# Substitutions in a nanobody designed against a Meiothermus PIN protein

The target is a putative toxin-antitoxin system toxin component of the PIN family, from Meiothermus.

Target sequence: MRIVLDTNVFVSSLLSKPGSTTRRIRKAWEKGAFEVCTSEYQIEEIRRILNEKFRVLTTTSERAELIAEIRKACILIEPKQKRGLSKDEDDNPLLDLAVEAGAQYMVSGDEHVVSVKHKRLKILTPAQFLEQIKQSL

Starting nanobody, numbered sequentially along the chain: EVQLVESGGGLVQTGDSLRLSCAASGSISVGNITAWFRQAPGKQRELVARVTSDGKIYYADFAKVRFTISRDTAKQTVYLQMSSLRPEDTAVYYCAVLQDLTMYWGQGTQVTVSS

In silico complex, binder last:
Amino acid sequence: MRIVLDTNVFVSSLLSKPGSTTRRIRKAWEKGAFEVCTSEYQIEEIRRILNEKFRVLTTTSERAELIAEIRKACILIEPKQKRGLSKDEDDNPLLDLAVEAGAQYMVSGDEHVVSVKHKRLKILTPAQFLEQIKQSL
Amino acid sequence: EVQLVESGGGLVQTGDSLRLSCAASGSISVGNITAWFRQAPGKQRELVARVTSDGKIYYADFAKVRFTISRDTAKQTVYLQMSSLRPEDTAVYYCAVLQDLTMYWGQGTQVTVSS
């Protein structure tokens, strides 16, 4: 099973306390419940967030190690088609990634992204996704 | 409402020890990434020590030997044990918690180390 995490969900899963919703998603990922797909676009977004918002809590080495771990742990996909699935164009690079990867789910806390409808891609909040996978654990 | 409250600062002499406390209230959990920062007059705020959500500890070079960060999740409190204090440790010390991608800051406690 392949999924895409919204960038904020991705970053929260790396930083949040044990037992939080996004940390529980990361734990299921580490146990092999699903595969996470990413792109260079998303990796650069993650790098920017770590460098700009969380620089005061992290060292340069820690940020570089996190990015390297993401590259090793994720399936890298480079979307070749722009599909215009959301009216908010800032959402479309991750939606295109999810469709191109053949992802079953995309996990997002963003109301605009969750409202997007697609025949084969289900877009869920972190809490909804945990409930969806609870029966497989 | 969420709050972080530092205490334990004061005026001390070179070589003394102090223990700073940071009490979290409301929905803040000290199980998240938790840190101590300090800001000396005319300087930028700098990281002193940090505990990750997995319990991994980092100390700034000036703090590695003389300071110890710890936390008590049952009391929702973070501590900074400072020993062998020097005049250059004079600063306002701030507690911080990263929860839900938001940094929460305390008001700070003044530490003044005289010669």

All structures and effects on binding here are computed predictions, and none has been measured.

Variant 1. Ser29→Trp + Met103→Phe changes a CDR1 residue lying against the target's Lys17 and a CDR3 residue lying against its Leu57. If tested, this pair should come out far behind the starting design. No reliable bound structure emerges. Either aromatic ring may be too bulky for its site.

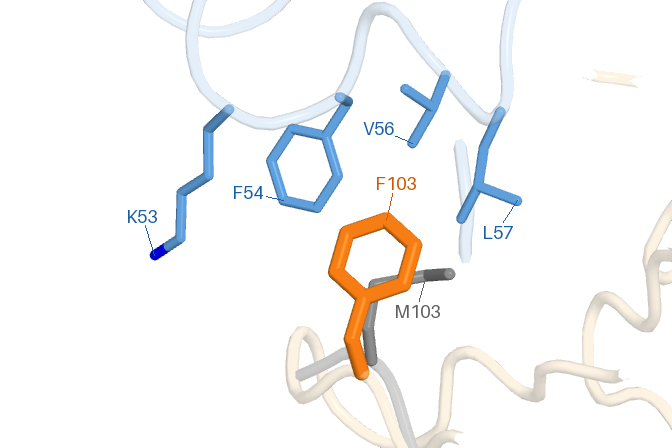
Met103→Phe near target Lys53, Phe54, Val56 and Leu57, with the old side chain gray, the new one orange and target residues blue. The close-ups each come from a single predicted structure, whose polar contacts are dashed; some don't hold up in repeat predictions, and the text doesn't count them.

Variant 2. Ile33→Met + Leu101→Trp alters two hydrophobic contacts: Ile33 in CDR1 touches target Leu15 and Leu57, while Leu101 in CDR3 sits among target Asn8, Val11, Ser12 and Phe54. For this variant, predicted affinity declines sharply. Its placement is uncertain, perhaps because tryptophan overfills a space that suits leucine.

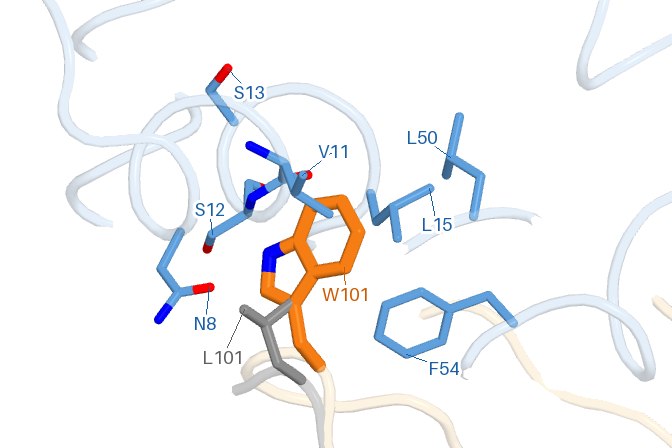
Leu101→Trp, overlaid on the earlier pose, near target Asn8, Val11, Ser12 and Phe54.

Variant 3. In Ala35→Val + Arg50→Glu, the CDR1 alanine only grazes target Leu57. The CDR2 arginine hydrogen-bonds to that leucine's backbone and forms a salt bridge with target Glu62. In summary, the prediction is a major setback, with no dependable pose. Reversing the charge beside Glu62 plausibly turns attraction into repulsion, though the valine may also contribute.

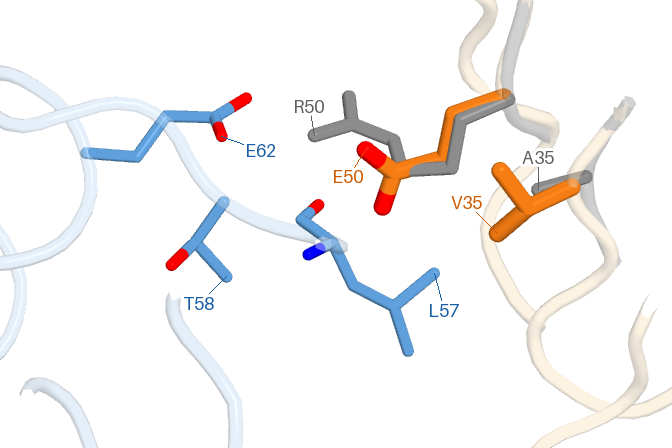
Arg50→Glu and Ala35→Val, overlaid on the earlier pose, near target Leu57, Thr58 and Glu62.

Variant 4. Ser53→Arg + Leu98→Asp replaces a CDR2 serine that hydrogen-bonds to the target's Arg23 and Ser16 backbone, and a CDR3 leucine resting on its Phe54 and Leu57. After these substitutions, expected affinity is much lower, and the binding mode is unresolved. Both look costly: one brings two positive charges together, and the other puts a carboxylate against a nonpolar surface.

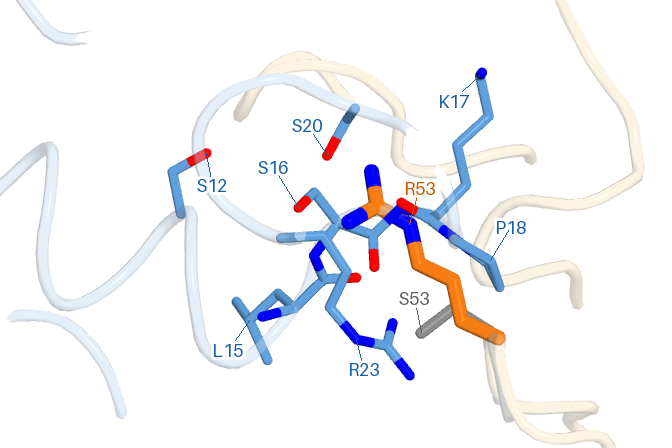
Ser53→Arg, overlaid on the earlier pose, near target Leu15, Ser16, Lys17 and Arg23.

Variant 5. Gly31→Tyr + Leu101→Pro changes a CDR1 glycine that brushes target Lys17 and Pro18, along with the leucine beside target Val11 and Phe54. This variant probably binds far worse, according to the prediction. No convincing complex forms. Proline has less reach than leucine and could distort CDR3, but the tyrosine's effect cannot be separated out.

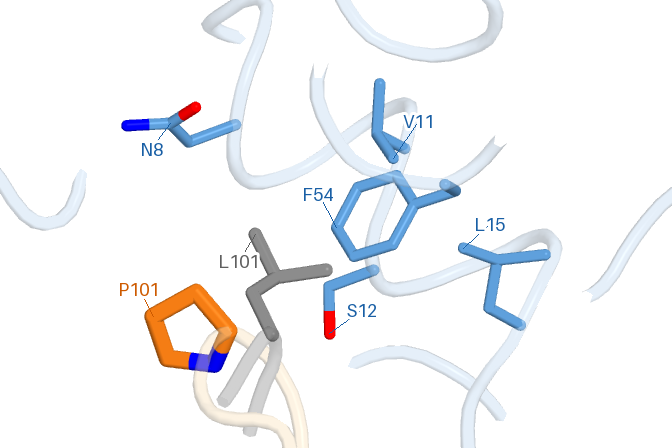
Leu101→Pro, overlaid on the earlier pose, near target Asn8, Val11, Ser12 and Phe54.

Variant 6. Gly31→Arg + Leu98→Phe enlarges the glycine near target Lys17 and the leucine on target Phe54 and Leu57. Under this pair, modelled affinity moves downward. Arg31 lies against target Lys17 and Pro18, and Phe98 additionally reaches target Leu15 and Lys53. However, the nanobody shifts: its Ile33 leaves target Leu57, and its Leu101 leaves target Ser12 and Phe54. The new contacts apparently come at the expense of existing ones.

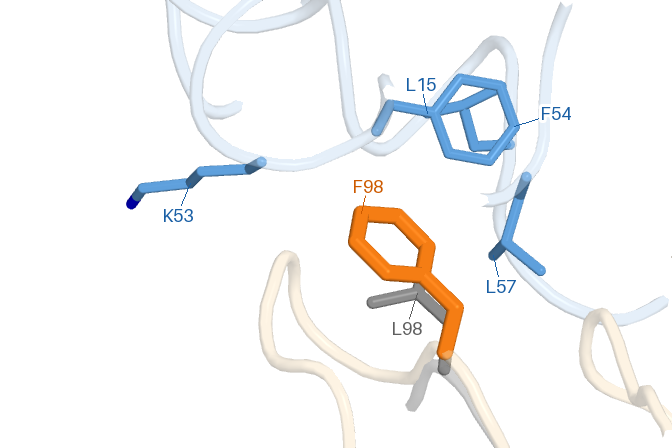
Leu98→Phe near target Leu15, Lys53, Phe54 and Leu57.

Variant 7. In Asn32→Trp + Leu101→Asp, the CDR1 asparagine touches target Lys17 and hydrogen-bonds to its backbone, while the leucine contacts target Val11, Phe54 and their neighbors. If tested, this variant should finish well behind the current lead, still the starting design. The prediction settles on no trustworthy pose. Losing the hydrogen bond or burying a charge could each explain that.

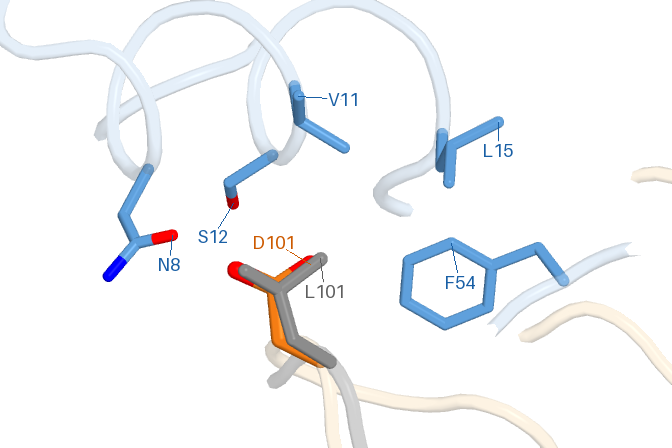
Leu101→Asp, overlaid on the earlier pose, near target Asn8, Val11, Ser12 and Phe54.

Variant 8. Leu98→Glu + Leu101→Ile changes both CDR3 leucines that meet target Phe54. For this variant, computed affinity declines steeply, and the pose is unreliable. Glutamate is probably a poor partner for that hydrophobic surface. Isoleucine keeps leucine's size but branches closer to the backbone, which may matter too.

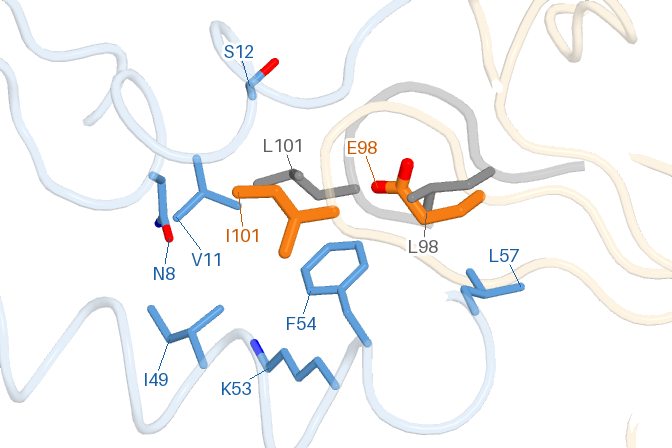
Leu101→Ile and Leu98→Glu near target Asn8, Val11, Phe54 and Leu57.

Variant 9. Asn32→Arg + Leu98→Ile replaces the asparagine bonded to target Lys17 and the leucine on target Phe54 and Leu57. The predicted result is a large setback, without a well-defined complex. Arginine beside lysine is the more obvious suspect, although the reshaped side chain at 98 may share the cost.

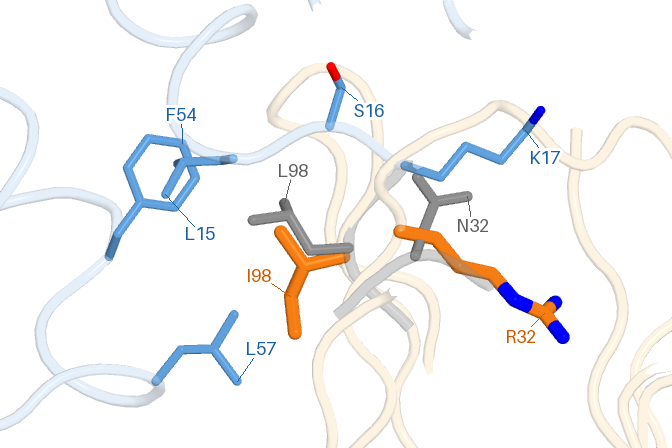
Leu98→Ile and Asn32→Arg, overlaid on the earlier pose, near target Lys17, Phe54 and Leu57.

Variant 10. Ser29→Asp + Gly31→Asp changes two small CDR1 residues, the first touching target Lys17 and the second barely reaching it. After these substitutions, predicted affinity is higher, and this becomes the current lead. Both aspartates contact Lys17, and Asp29 forms a salt bridge with it, so charge complementarity is the likely reason. In CDR2, Ser53 switches its backbone partner from target Ser16 to Leu14, Arg50 settles against target Leu57, and Asp54 comes close to the like-charged target Glu62.

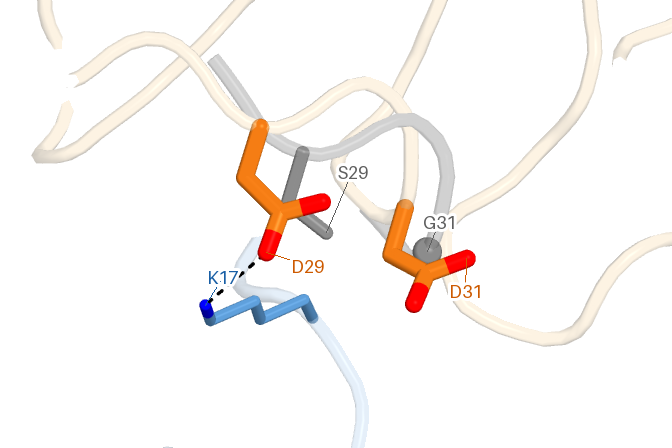
Gly31→Asp and Ser29→Asp beside target Lys17.

Variant 11. Ile33→Val + Leu101→Ile changes the isoleucine on target Leu15 and Leu57, and the leucine that now touches target Leu15 as well as Asn8, Val11, Ser12 and Phe54. This variant is predicted to bind much worse. Val33 retains only Leu57, while Ile101 loses Val11 and Leu15. Even conservative substitutions seem able to leave this hydrophobic patch poorly covered.

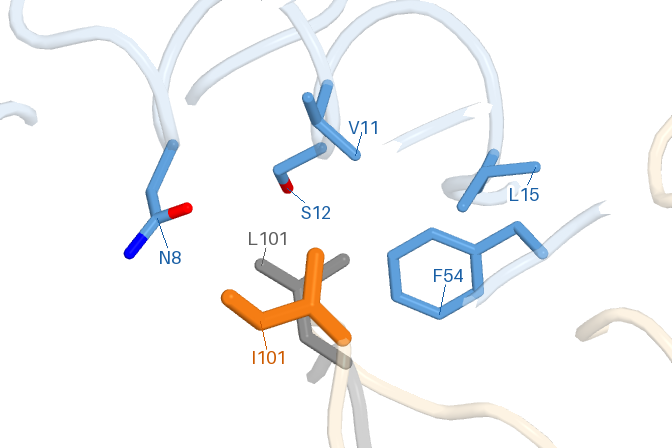
Leu101→Ile near target Asn8, Val11, Ser12, Leu15 and Phe54.

Variant 12. Asp29→Ser + Leu101→Ile replaces the salt-bridge partner of target Lys17 and the leucine against target Val11, Leu15 and Phe54. Under these changes, expected affinity moves downward. Ser29 hardly reaches Lys17, and the nanobody's Asn32 also loses its hold on that lysine. Ile101 keeps only target Asn8 and Ser12. Both loops appear to loosen, so neither substitution can take the blame alone.

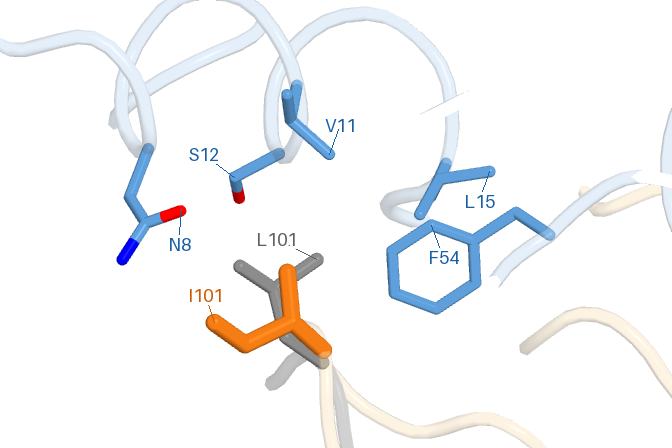
Leu101→Ile beside target Asn8, Val11, Ser12, Leu15 and Phe54.

Variant 13. In Ile33→Pro + Tyr58→Gly, the isoleucine rests on target Leu15 and Leu57. The CDR2 tyrosine, initially against target Thr59, has no stable contact in the current lead. If tested, this variant should come out ahead, and it becomes the new lead. Pro33 keeps both leucine contacts, and Gly58 makes no steady contact. The nanobody's Thr52 gains target Thr58, while its Phe37 loses target Val56. Proline may stiffen CDR1, but the contacts do not clearly explain the gain.

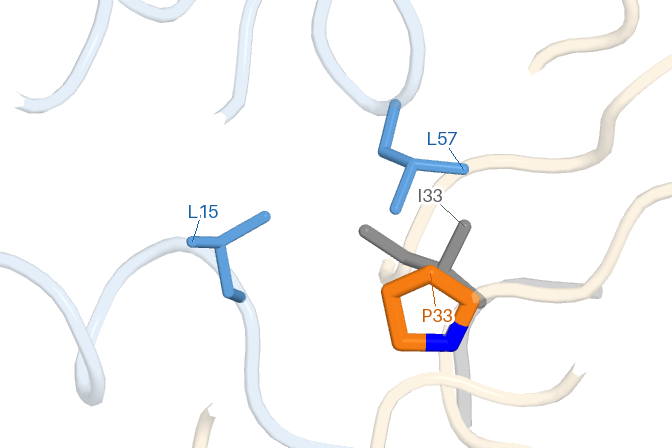
Ile33→Pro near target Leu15 and Leu57.

Variant 14. Arg50→Tyr + Thr52→Leu alters two CDR2 residues. Arg50 now hydrogen-bonds to the backbone of target Val56 and Thr58 and lies against Val56 and Leu57, while Thr52 touches target Thr58. For this variant, modelled affinity drops heavily, leaving no credible pose. Tyrosine probably cannot reproduce arginine's several hydrogen bonds to this target loop, and leucine may crowd it.

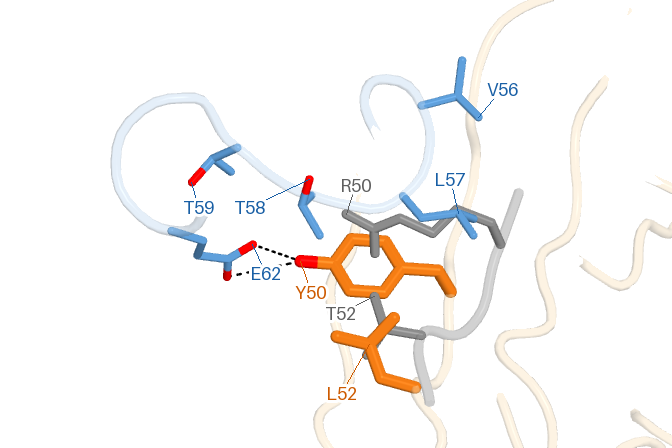
Arg50→Tyr and Thr52→Leu near target Val56, Leu57, Thr58 and Glu62.

Variant 15. Asp54→Glu + Leu98→Val changes a CDR2 aspartate that pairs with target Arg23 but lies near Glu62, and the leucine now touching target Leu15, Phe54 and Leu57. Overall, this is predicted to be a neutral change, so the current lead stays. Glu54 keeps the salt bridge without the close approach to Glu62, while Val98 loses Leu15. The nanobody's Phe37 regains target Val56, and its Asn32 packs less against target Lys17. Small gains and losses may cancel.

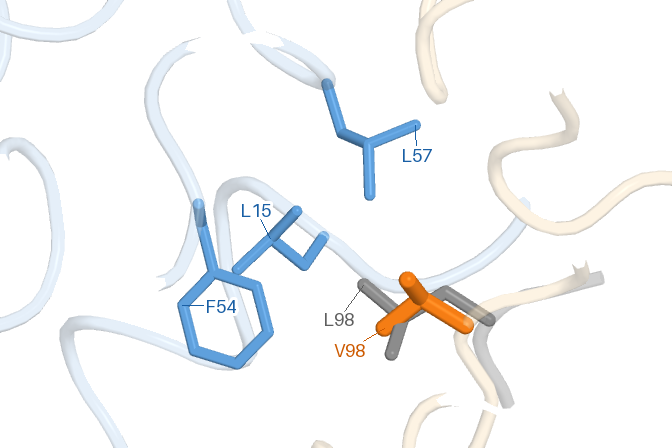
Leu98→Val near target Leu15, Phe54 and Leu57.

Variant 16. Pro33→Met + Ser53→Val replaces the proline on target Leu15 and Leu57, and the serine that touches Leu15 and hydrogen-bonds to the target's Arg23 and Leu14 backbone. After this pair, computed affinity is far lower. Met33 loses Leu15, and Val53 touches target Leu15, Ser16 and Lys17 without hydrogen bonding. The nanobody's Arg50 moves its bond from target Val56 to Leu57, and its Thr52 leaves target Thr58. Extra packing by framework Phe37 apparently cannot offset these losses.

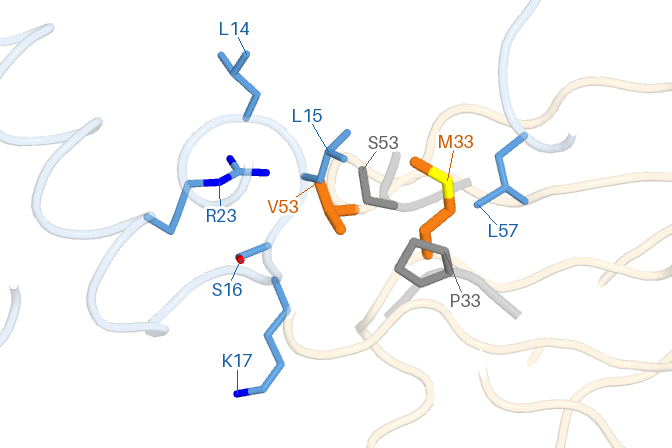
Ser53→Val and Pro33→Met near target Leu14, Leu15, Arg23 and Leu57.

Variant 17. Asp31→His + Leu98→Ile changes the aspartate against target Lys17 and the leucine on target Leu15, Phe54 and Leu57. This variant probably binds worse, the prediction suggests. His31 still touches Lys17 but lacks the negative charge, and Ile98 loses Leu15. Valine lost that same contact in a neutral variant, so the missing contact is an incomplete explanation.

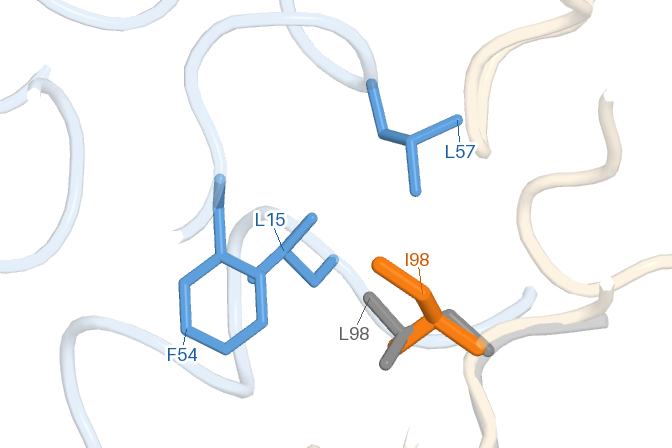
Leu98→Ile near target Leu15, Phe54 and Leu57.

Variant 18. Asp31→Asn + Asp54→His replaces two acids, one against target Lys17 and the other between target Arg23 and Glu62. Under these substitutions, predicted affinity moves upward, and this becomes the current lead. Asn31 only brushes target Lys17 and Pro18, whereas His54 lies against target Leu14, Arg23 and Glu62. The nanobody's Thr52 gains Glu62, and its Ser53 now bonds to Arg23 through a backbone hydrogen bond. Better packing and relief of charge repulsion plausibly outweigh the lost salt bridge, though neither substitution is tested alone.

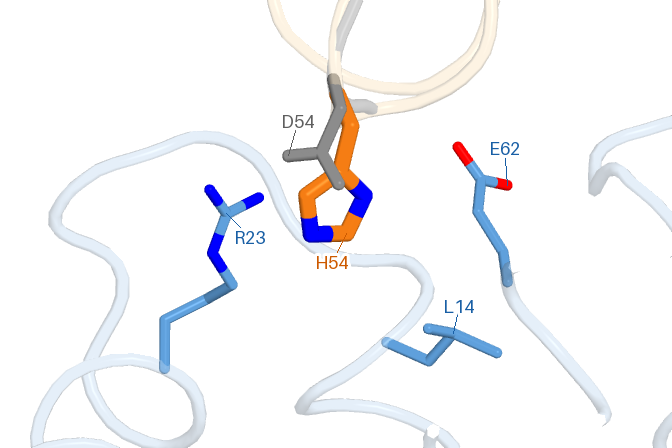
Asp54→His near target Leu14, Arg23 and Glu62.

The best design overall is variant 18, carrying Ser29→Asp + Gly31→Asn + Ile33→Pro + Asp54→His + Tyr58→Gly. It has a confidently modelled interface and is predicted to bind far better than the starting nanobody.

Final sequence: EVQLVESGGGLVQTGDSLRLSCAASGSIDVNNPTAWFRQAPGKQRELVARVTSHGKIGYADFAKVRFTISRDTAKQTVYLQMSSLRPEDTAVYYCAVLQDLTMYWGQGTQVTVSS

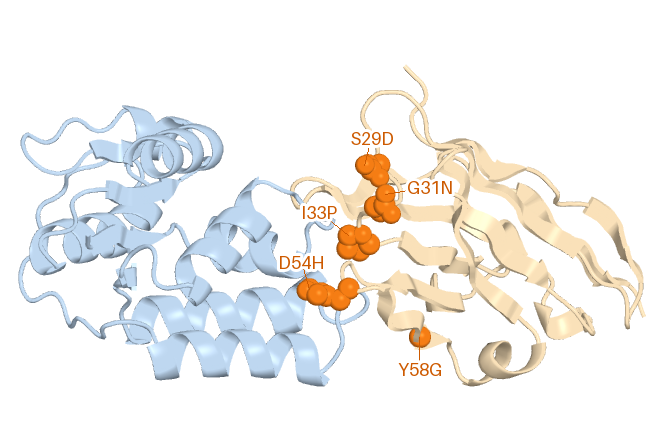
The final complex, with the target pale blue, the nanobody pale orange and side chains that differ from the start as orange spheres.

The predictions favor a binder that closely covers the target's hydrophobic Val11, Leu15, Phe54 and Leu57. The nanobody does this with Pro33, Leu98, Leu101 and Met103. Every variant replacing Leu101 fares worse, even with isoleucine, while position 98 appears to tolerate valine. Because substitutions always come in pairs, these individual preferences remain inferences.

Around that patch, the predictions favor matched polar partners. Target Lys17 suits an acid at binder position 29 and a hydrogen-bonding asparagine at 32, while position 31 need not be charged. The target loop from Val56 to Thr58 suits the binder's Arg50, with Thr52 alongside bonding to target Glu62. Near target Leu14, Arg23 and Glu62, the favored binder residues are a small hydrogen-bonding serine at 53 and histidine at 54.

The predictions argue against charges or large aromatic rings on the hydrophobic patch, arginine beside target Lys17 or Arg23, and acids close to target Glu62.